Target: YopX protein

Target sequence: MREILFRGKCRKSGRWIYGDLLKHGENDYSIYEEGKAYSIPVREETIGQYIGFKDYDGNRIFEGDIIKVSRKSKCGFGDIYGLVVAEWDSKQRAFVLLPSDDYFDDIRMIAVVNNKYNNPDLYKEVIA

Starting binder sequence: MIKKAKVFIKQDPDGKIYIVIRIAYETKNKKIKYRYFKIYLSNLDFTVEDIKKMSEKQLLDLAEDAIRFYKRLR

This is the structural model for those sequences.
């Protein structure tokens, strides 16, 4: 079964909360952490889904993550490295790794290095 | 139309090595235009010596890579 997991920033603390997403009503969301008996209200604009891939350290990659990636260069000498952002594309109805248009199978997801909420300046540089 | 490529190896004020790939191409009006691609060596798993050995085709291929990843890691 495909793992379904969400994250969002705690409304009060701004800590990342990971778990099951609950919608209580209009603009009212919370997340249950694994092993906890209570949910935590989260900032709606920060909610993101686990995209189904992990980096080389086993960290789950979520919507909005900035990821160090590599692939074989087309020139034949070795690997080229770069940064991408995991995003939901509503037209394709799929997760994508912006700005790359490579297939996921061709990209090695080396490390989650940041996210667009914690470092919006880096995000803007990556997607520019 | 035929593309031509040339590489220049440069260093920024911080001492970091980068390359510039210049692509020359001819428009339908027979004018020559240039496109420039900058890649820091830290974004490549190969050496300056490898770059100096590159054929024109290999430089064109590396420039295509640069559209996606250049300037991200320094």
């Amino acid at each position: 079964m495909r793992e379904i997991l969400f994250r969002g920033k705690c409304r009060k603390s701004g800590r990342w909360i990971y778990g099951d997403l609950l919608k209580h009503g209009e603009n009212d969301y919370s997340i249950y952490e694994e092993g906890k008996a209570y949910s935590i209200p989260v900032r709606e604009e920060t909610i993101g889904q686990y995209i189904g891939f992990k980096d080389y350290d086993g960290n789950r990659i979520f919507e909005g993550d900035i990821i160090k990636v590599s692939r074989k260069s087309k020139c034949g000498f070795g690997d080229i490295y770069g940064l991408v952002v995991a995003e939901w594309d509503s037209k394709q109805r799929a997760f994508v790794l912006l700005p790359s248009d490579d297939y996921f199978d061709d990209i090695r997801m080396i490390a989650v290095v940041n996210n667009k909420y914690n470092n919006p300046d880096l995000y803007k540089e990556v997607i520019a | 139309m035929i593309k031509k490529a040339k590489v220049f190896i440069k260093q920024d004020p911080d001492g970091k090595i980068y390359i510039v790939i210049r692509i020359a191409y001819e428009t339908k009006n027979k004018k020559i235009k240039y496109r420039y691609f900058k890649i820091y060596l830290s974004n490549l798993d190969f050496t300056v010596e490898d770059i100096k050995k590159m054929s024109e085709k290999q430089l064109l291929d590396l420039a295509e890579d640069a559209i996606r990843f250049y300037k991200r890691l320094r």

All structures and mutation effects described here were computed, and none was measured experimentally.

## Trial 1: R72S

R72S left predicted binding essentially unchanged from the starting design. Binder position 72 lay in a loop, where neither arginine nor serine kept a lasting contact with the target. Elsewhere, binder Asp65 gained a hydrogen bond to target Ser73, to no evident benefit. The mutation was not kept.

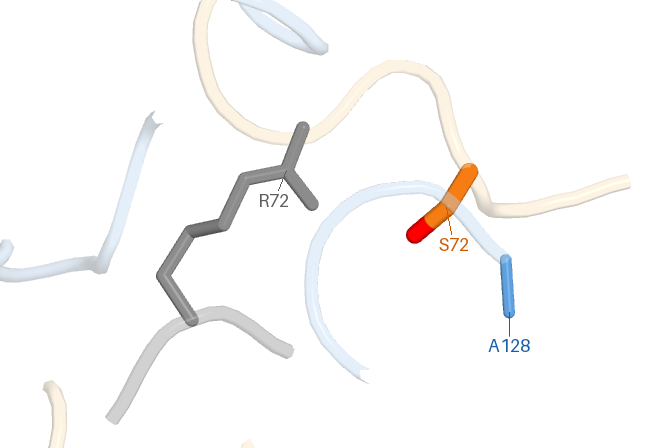
R72S near target Ala128, with the old binder laid onto the new pose, the old side chain in gray, the new one in orange and the target residue in blue. Throughout, dashed lines are the polar contacts of just the one model drawn; some don't hold up in repeat predictions, and the text doesn't count them.

## Trial 2: F46S+M54W+D65L

F46S+M54W+D65L was predicted to weaken binding and was dropped. The binder's loop residues Phe46 and Met54 had both rested against target Cys75 and Phe77. In helix 2, binder Asp65 had formed a salt bridge with target Arg71 and a hydrogen bond to the backbone of target Lys74, neither of which a leucine side chain can make. The variant could not be placed reliably, so lost polar bonds and disturbed packing were only plausible causes.

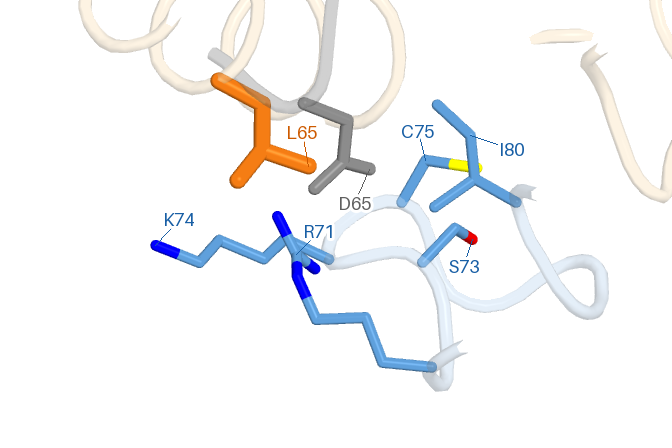
D65L near target Arg71, Ser73 and Lys74, with the variant laid onto the earlier design's pose.

## Trial 3: D45T

With D45T, predicted binding was improved, making this the best design so far. In a binder loop, Asp45 had made a backbone-to-backbone hydrogen bond with target Asp79, holding two negative charges close together. Thr45 kept that bond, added a hydrogen bond to the same residue's backbone and packed against target Tyr81. Relief of the repulsion and the new contacts probably outweighed binder Gln58 losing its hold on target Cys75.

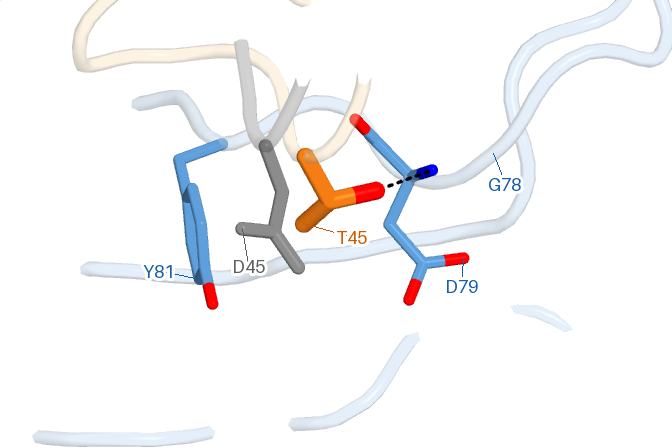
D45T beside target Gly78, Asp79 and Tyr81.

## Trial 4: F69Y+K71S

Predicted affinity stayed about level with F69Y+K71S, which was not kept. Binder Phe69, in helix 2, had covered a broad target patch including Val69, Arg71, Ile80 and Val84. Tyrosine stayed on the first two, left the other two and reached target Ile107. The binder's loop residue Lys71 had contacted target Val126 and the backbone of Ala128, whereas serine only grazed target Leu83. The extra hydroxyl on the ring seemed tolerated, at least in this pairing.

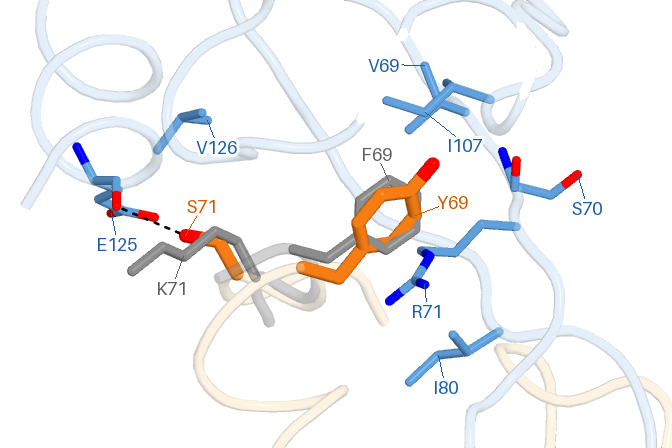
F69Y+K71S among target residues including Val69, Arg71, Ile80, Ile107 and Val126.

## Trial 5: K71P

K71P made no appreciable difference to computed binding and was set aside. Proline gave up the lysine's packing on target Val126 and its hydrogen bond to target Ala128, only brushing that end of the target. Binder Tyr70 gained a hydrogen bond to the backbone of target Tyr81, while binder Leu62 left target Cys75. The gains and losses may have cancelled.

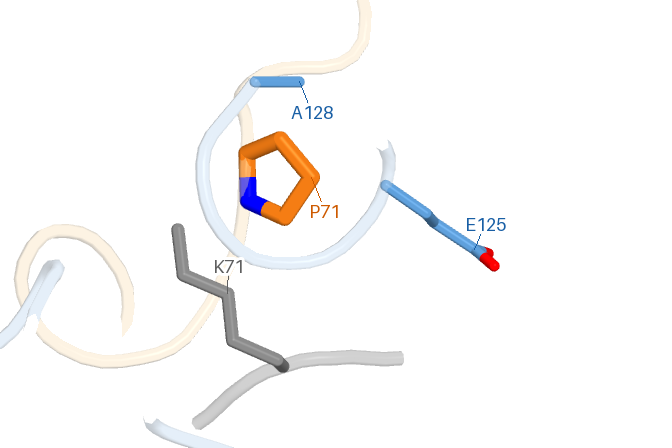
K71P near target Glu125 and Ala128, with the old binder laid onto the new pose.

## Trial 6: D61G+R68M

The modelled interaction got stronger with D61G+R68M, and both helix 2 mutations were carried forward with D45T. Binder Asp61 had packed against target Lys74 and Cys75, which glycine hardly reached. Binder Arg68 had formed a salt bridge with target Asp101, whereas methionine made only glancing contacts. Binder Glu64 and Gln58 now met target Lys74 and Cys75, respectively, and binder Tyr70 bonded to the backbone of target Tyr81.

In the starting design, binder Arg68 had also lain near the positive target residues Arg71 and Lys74, so a neutral side chain may have suited this patch of mixed charge. Neither mutation was tested alone.

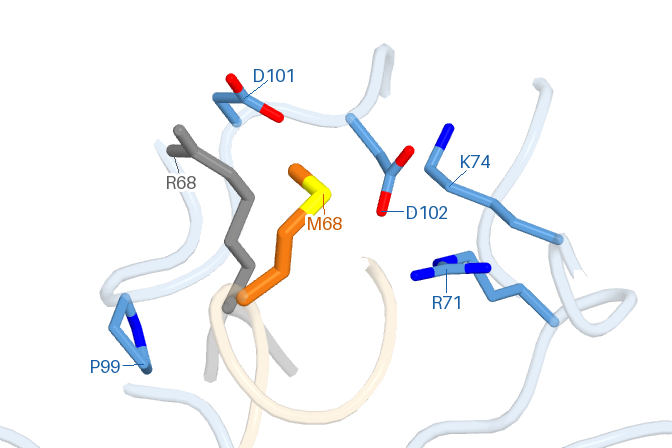
R68M beside target Arg71, Lys74, Pro99, Asp101 and Asp102.

## Trial 7: R35K

Predicted binding was unchanged by R35K, and the best design so far stood. The swap preserved a positive charge on binder strand 3, where neither side chain engaged the target consistently.

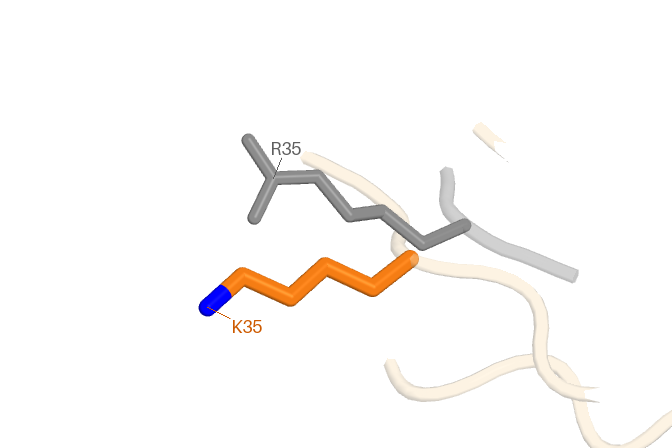
R35K, with no target residue close enough to be drawn.

## Trial 8: D50N+D65N+M68I

Computed binding went down sharply with D50N+D65N+M68I, which was discarded. Binder Asp50, in helix 1, had leaned on target Phe77, while binder Met68 had touched the target only lightly. Binder Asp65 had bonded to target Arg71, Ser73 and the Lys74 backbone. Asparagine has a similar shape but no charge, so loss of the salt bridge was a reasonable suspect, though no dependable pose emerged to separate the three mutations.

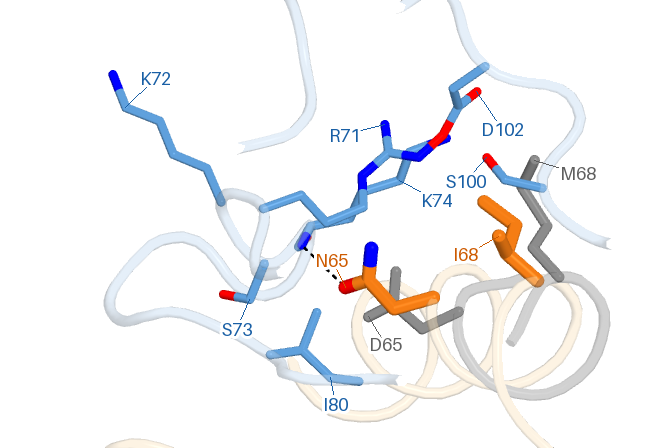
D65N+M68I near target Arg71, Ser73, Lys74 and Ser100.

## Trial 9: M54V+G61V+L62Q

M54V+G61V+L62Q gave a much lower predicted affinity and was rejected. Binder Met54 had packed against target Cys75 and Phe77, and binder Gly61 and Leu62 had skimmed target Lys74 and Cys75. The new contacts could not be established. A shorter side chain at 54 and a polar one at 62 may have eroded this hydrophobic cluster, and a branched valine may have fitted helix 2 poorly.

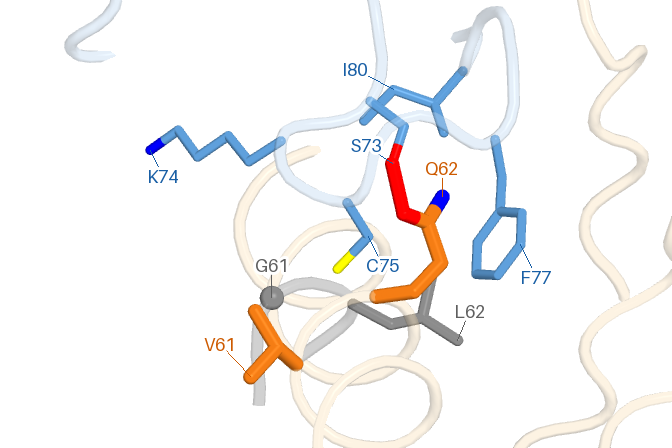
G61V+L62Q near target Lys74, Cys75 and Phe77.

## Trial 10: G61E

G61E reduced predicted binding, so glycine stayed. Glutamate reached from helix 2 to pack against target Lys74 and Cys75, much as the original aspartate had. Nearby contacts shifted, with binder Leu62 replacing binder Gln58 on target Cys75. Closer contact at position 61 did not help, and no salt bridge formed with the lysine. Glycine may have left this target loop more room to settle.

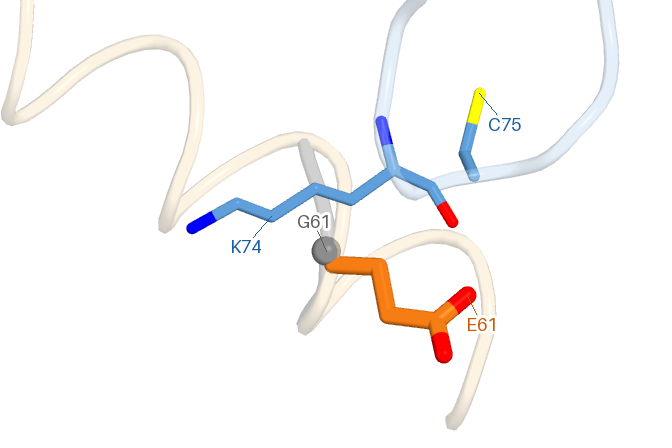
G61E against target Lys74 and Cys75.

## Trial 11: I39P+T45S+D65E+Y70F

I39P+T45S+D65E+Y70F was predicted to weaken binding greatly and was not kept. No trustworthy pose was obtained, leaving several possible causes. Binder Ile39 had no regular target contact, but proline could have disrupted strand 3. Serine lacked the methyl group of binder Thr45, which had lain against target Asp79 and Tyr81. Glutamate at 65 was perhaps too long for the bonds around target Arg71 and Ser73, and phenylalanine removed the hydroxyl of binder Tyr70, a hydrogen-bond partner of the target Tyr81 backbone.

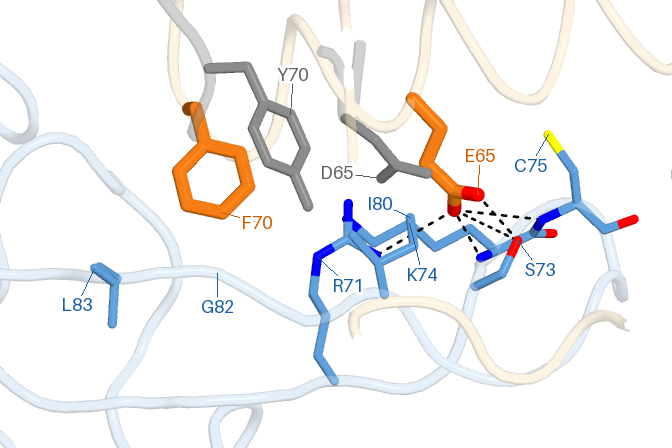
D65E+Y70F near target Arg71, Ser73, Ile80 and Leu83.

## Trial 12: T45A+E64D

The modelled interaction got weaker with T45A+E64D, and the pair was dropped. Binder Ala45 kept the backbone pairing with target Asp79 but lost threonine's extra hydrogen bond and its packing on target Tyr81. In helix 2, binder position 64 met target Lys74 with either acid. Binder Asp50 and Met54 also lost contact with target Phe77 and Cys75, respectively. The result suggested that threonine offered more than the absence of charge, although E64D may have contributed.

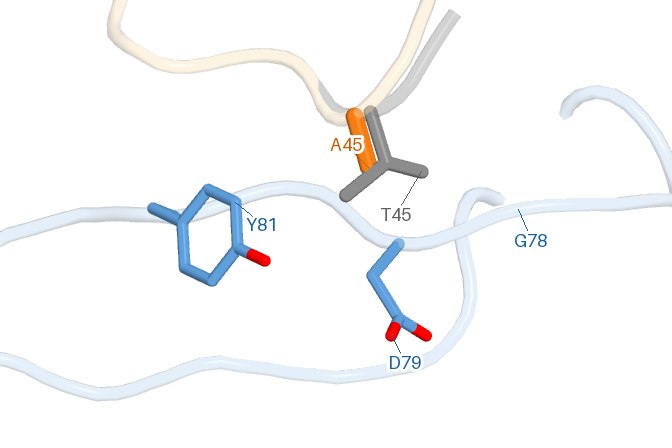
T45A beside target Gly78, Asp79 and Tyr81.

## Trial 13: K3L+Q11K+K71P

Predicted affinity was higher with K3L+Q11K+K71P, and all three mutations joined the best design so far. Binder positions 3 and 11, on strand 1, had no persistent target contact before or after. Binder Lys71 had by now only grazed target Glu125, whereas Pro71 packed against target Ala128. Binder Met68 gained contact with target Arg71, and binder Phe69 traded target Val84 and Ser100 for Ile107. K71P alone had been neutral in trial 5, so the gain may have depended on the strand mutations or on the altered helix 2.

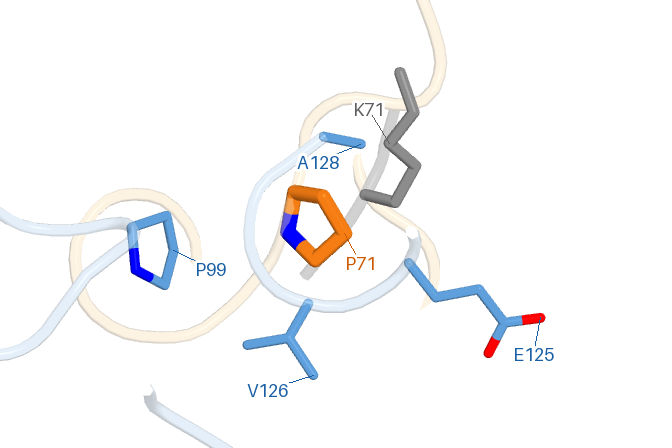
K71P near target Pro99, Glu125, Val126 and Ala128.

## Trial 14: N43L+L44E+E64L+D65I

Predicted binding was greatly reduced by N43L+L44E+E64L+D65I, which was discarded. In the binder loop, Asn43 had paired backbones with target Tyr81, and Leu44 had rested on target Ile80. Binder Glu64 had been a marginal contact. The variant's position on the target was uncertain, but it plausibly suffered from putting a charge beside hydrophobic target Ile80 and from replacing binder Asp65 with a side chain unable to make polar bonds.

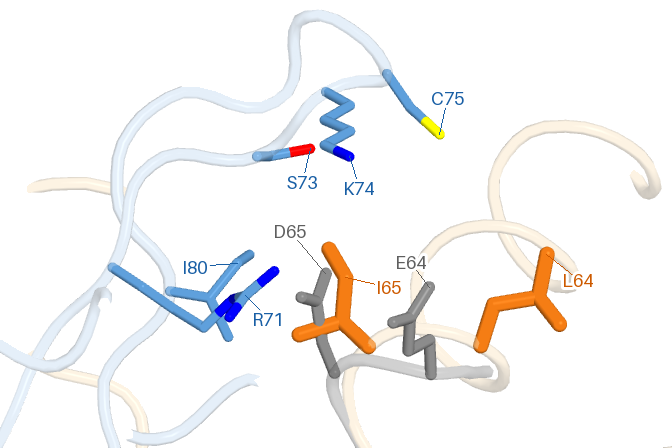
E64L+D65I near target Arg71, Ser73, Lys74 and Ile80.

## Trial 15: A24E+Y34N+Y40P+L60I

Computed binding went up with A24E+Y34N+Y40P+L60I, and the set was carried forward. These binder positions lay on strand 2 (24), strand 3 (34 and 40) and helix 2 (60), and none held a stable target contact with either residue. Elsewhere, binder Glu64 gained a salt bridge with target Lys74 as binder Asp65 stopped packing against that lysine, and binder Phe69 spread onto target Ser70 and Gly82. The effect was presumably indirect, perhaps a shift in how helix 2 sat, and could not be assigned to one mutation.

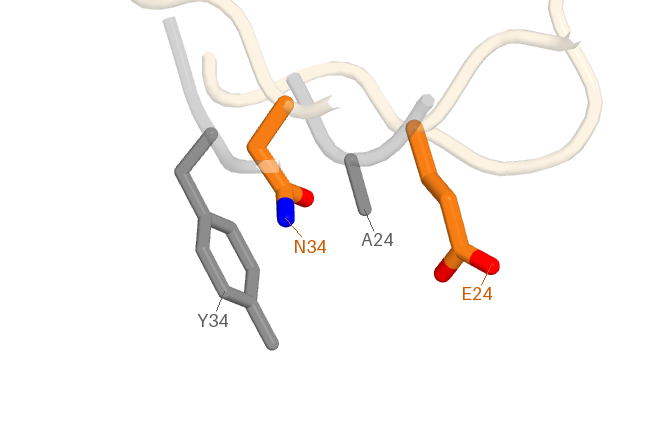
A24E+Y34N, with no target residue near enough to be drawn.

## Trial 16: N43V+F46N+D50G+F69W

With N43V+F46N+D50G+F69W, the modelled interaction got far weaker, and the set was rejected. Binder Asn43 had contacted target Tyr81, binder Phe46 and Asp50 had shared target Phe77, and binder Phe69 had occupied the patch around target Val69 and Ile80. No reliable complex was predicted. Removing the aromatic ring at 46, loosening helix 1 with glycine or crowding the patch with tryptophan could each have done harm.

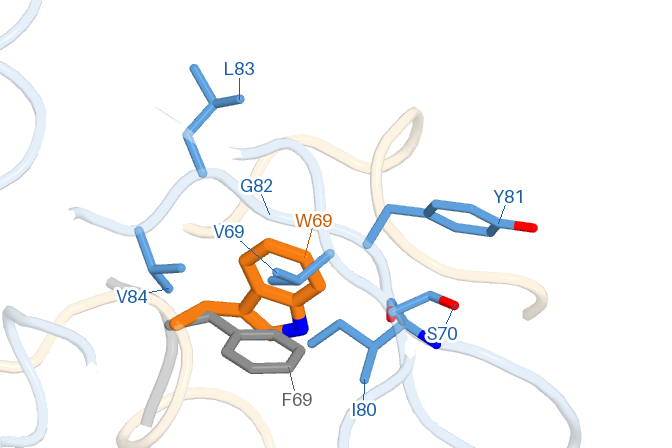
F69W near target Val69, Ile80, Gly82 and Val84, with the variant laid onto the earlier design's pose.

## Trial 17: R22F+T27E+K31E

Predicted affinity was much lower with R22F+T27E+K31E, which was not kept. None of these positions on binder strands 2 and 3 engaged the target steadily, before or after. The interface changed only modestly: for example, binder Met68 left target Ser100, and binder Phe69 exchanged target Ser70 for Val84. The contacts did not explain so large a drop.

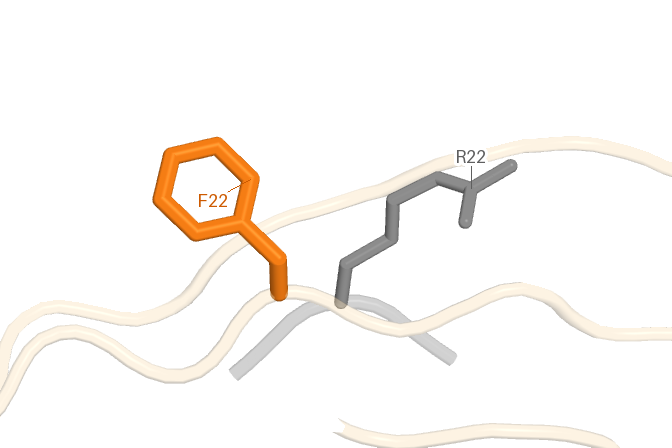
R22F, with no target residue within drawing range.

## Trial 18: I39K+F46A+D65E+P71D

Computed binding went down steeply with I39K+F46A+D65E+P71D, and the best design so far was retained. Binder Ile39 had brushed target Ile80 and binder Pro71 had rested on target Ala128, so both mutations brought charge toward nonpolar side chains. Alanine removed the binder Phe46 ring from target Cys75, Phe77 and Gly78, and glutamate again lengthened the acid bonded to target Arg71. Without a credible pose, any of these remained a possible cause.

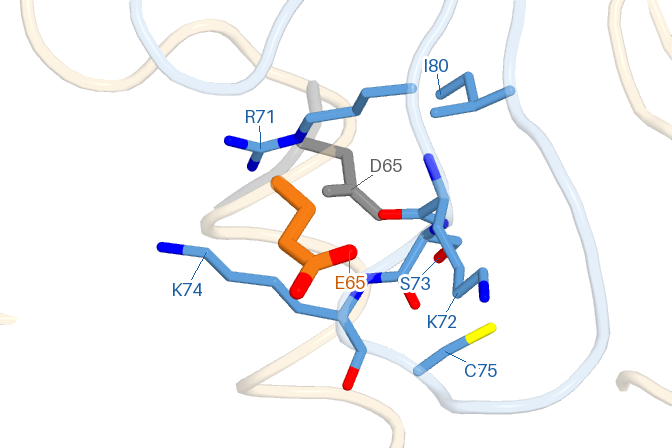
D65E near target Arg71, Ser73 and Lys74, with the variant laid onto the earlier design's pose.

## Final design

The overall best design came from trial 15 and carried K3L+Q11K+A24E+Y34N+Y40P+D45T+L60I+D61G+R68M+K71P. Its predicted binding was greatly improved over the start, and its interface was modelled with moderate confidence.

Final binder sequence: MILKAKVFIKKDPDGKIYIVIRIEYETKNKKIKNRYFKIPLSNLTFTVEDIKKMSEKQLIGLAEDAIMFYPRLR

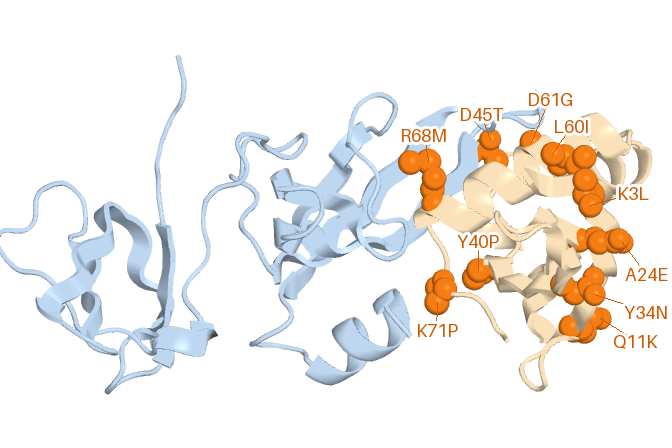
The whole final complex, with the target in pale blue, the binder in pale orange and side chains that differ from the start as orange spheres.

## What the predictions favored

Along the target strand from Asp79 to Tyr81, the predictions favored a binder loop that paired backbones through Asn43 and Thr45, with hydrophobic Leu44 on target Ile80. Position 45 gave the clearest lesson: neutral, hydrogen-bonding threonine did better than an acid facing target Asp79. Next to this, target Cys75 and Phe77 were covered by the binder's aromatic Phe46 and nonpolar Met54.

On binder helix 2, the favored arrangement had the short acid Asp65 bonded to target Arg71, Ser73 and the Lys74 backbone, and Glu64 paired with the charge of that lysine. Glycine was preferred to glutamate at 61, alongside a neutral methionine at 68. Binder Phe69 supplied an aromatic ring for target Val69, Ile80 and Ile107, and binder Tyr70 a hydrogen bond to the target Tyr81 backbone. Single mutations at binder positions 35, 71 and 72 mattered little.

The predictions argued against replacing binder Asp65, even with asparagine or glutamate, against removing the ring of binder Phe46, and against placing new charges beside target Ile80. Every such variant had weaker predicted binding, although each also carried other mutations. The binder's strands called for care as well, since sets of mutations away from the interface moved predicted binding in both directions.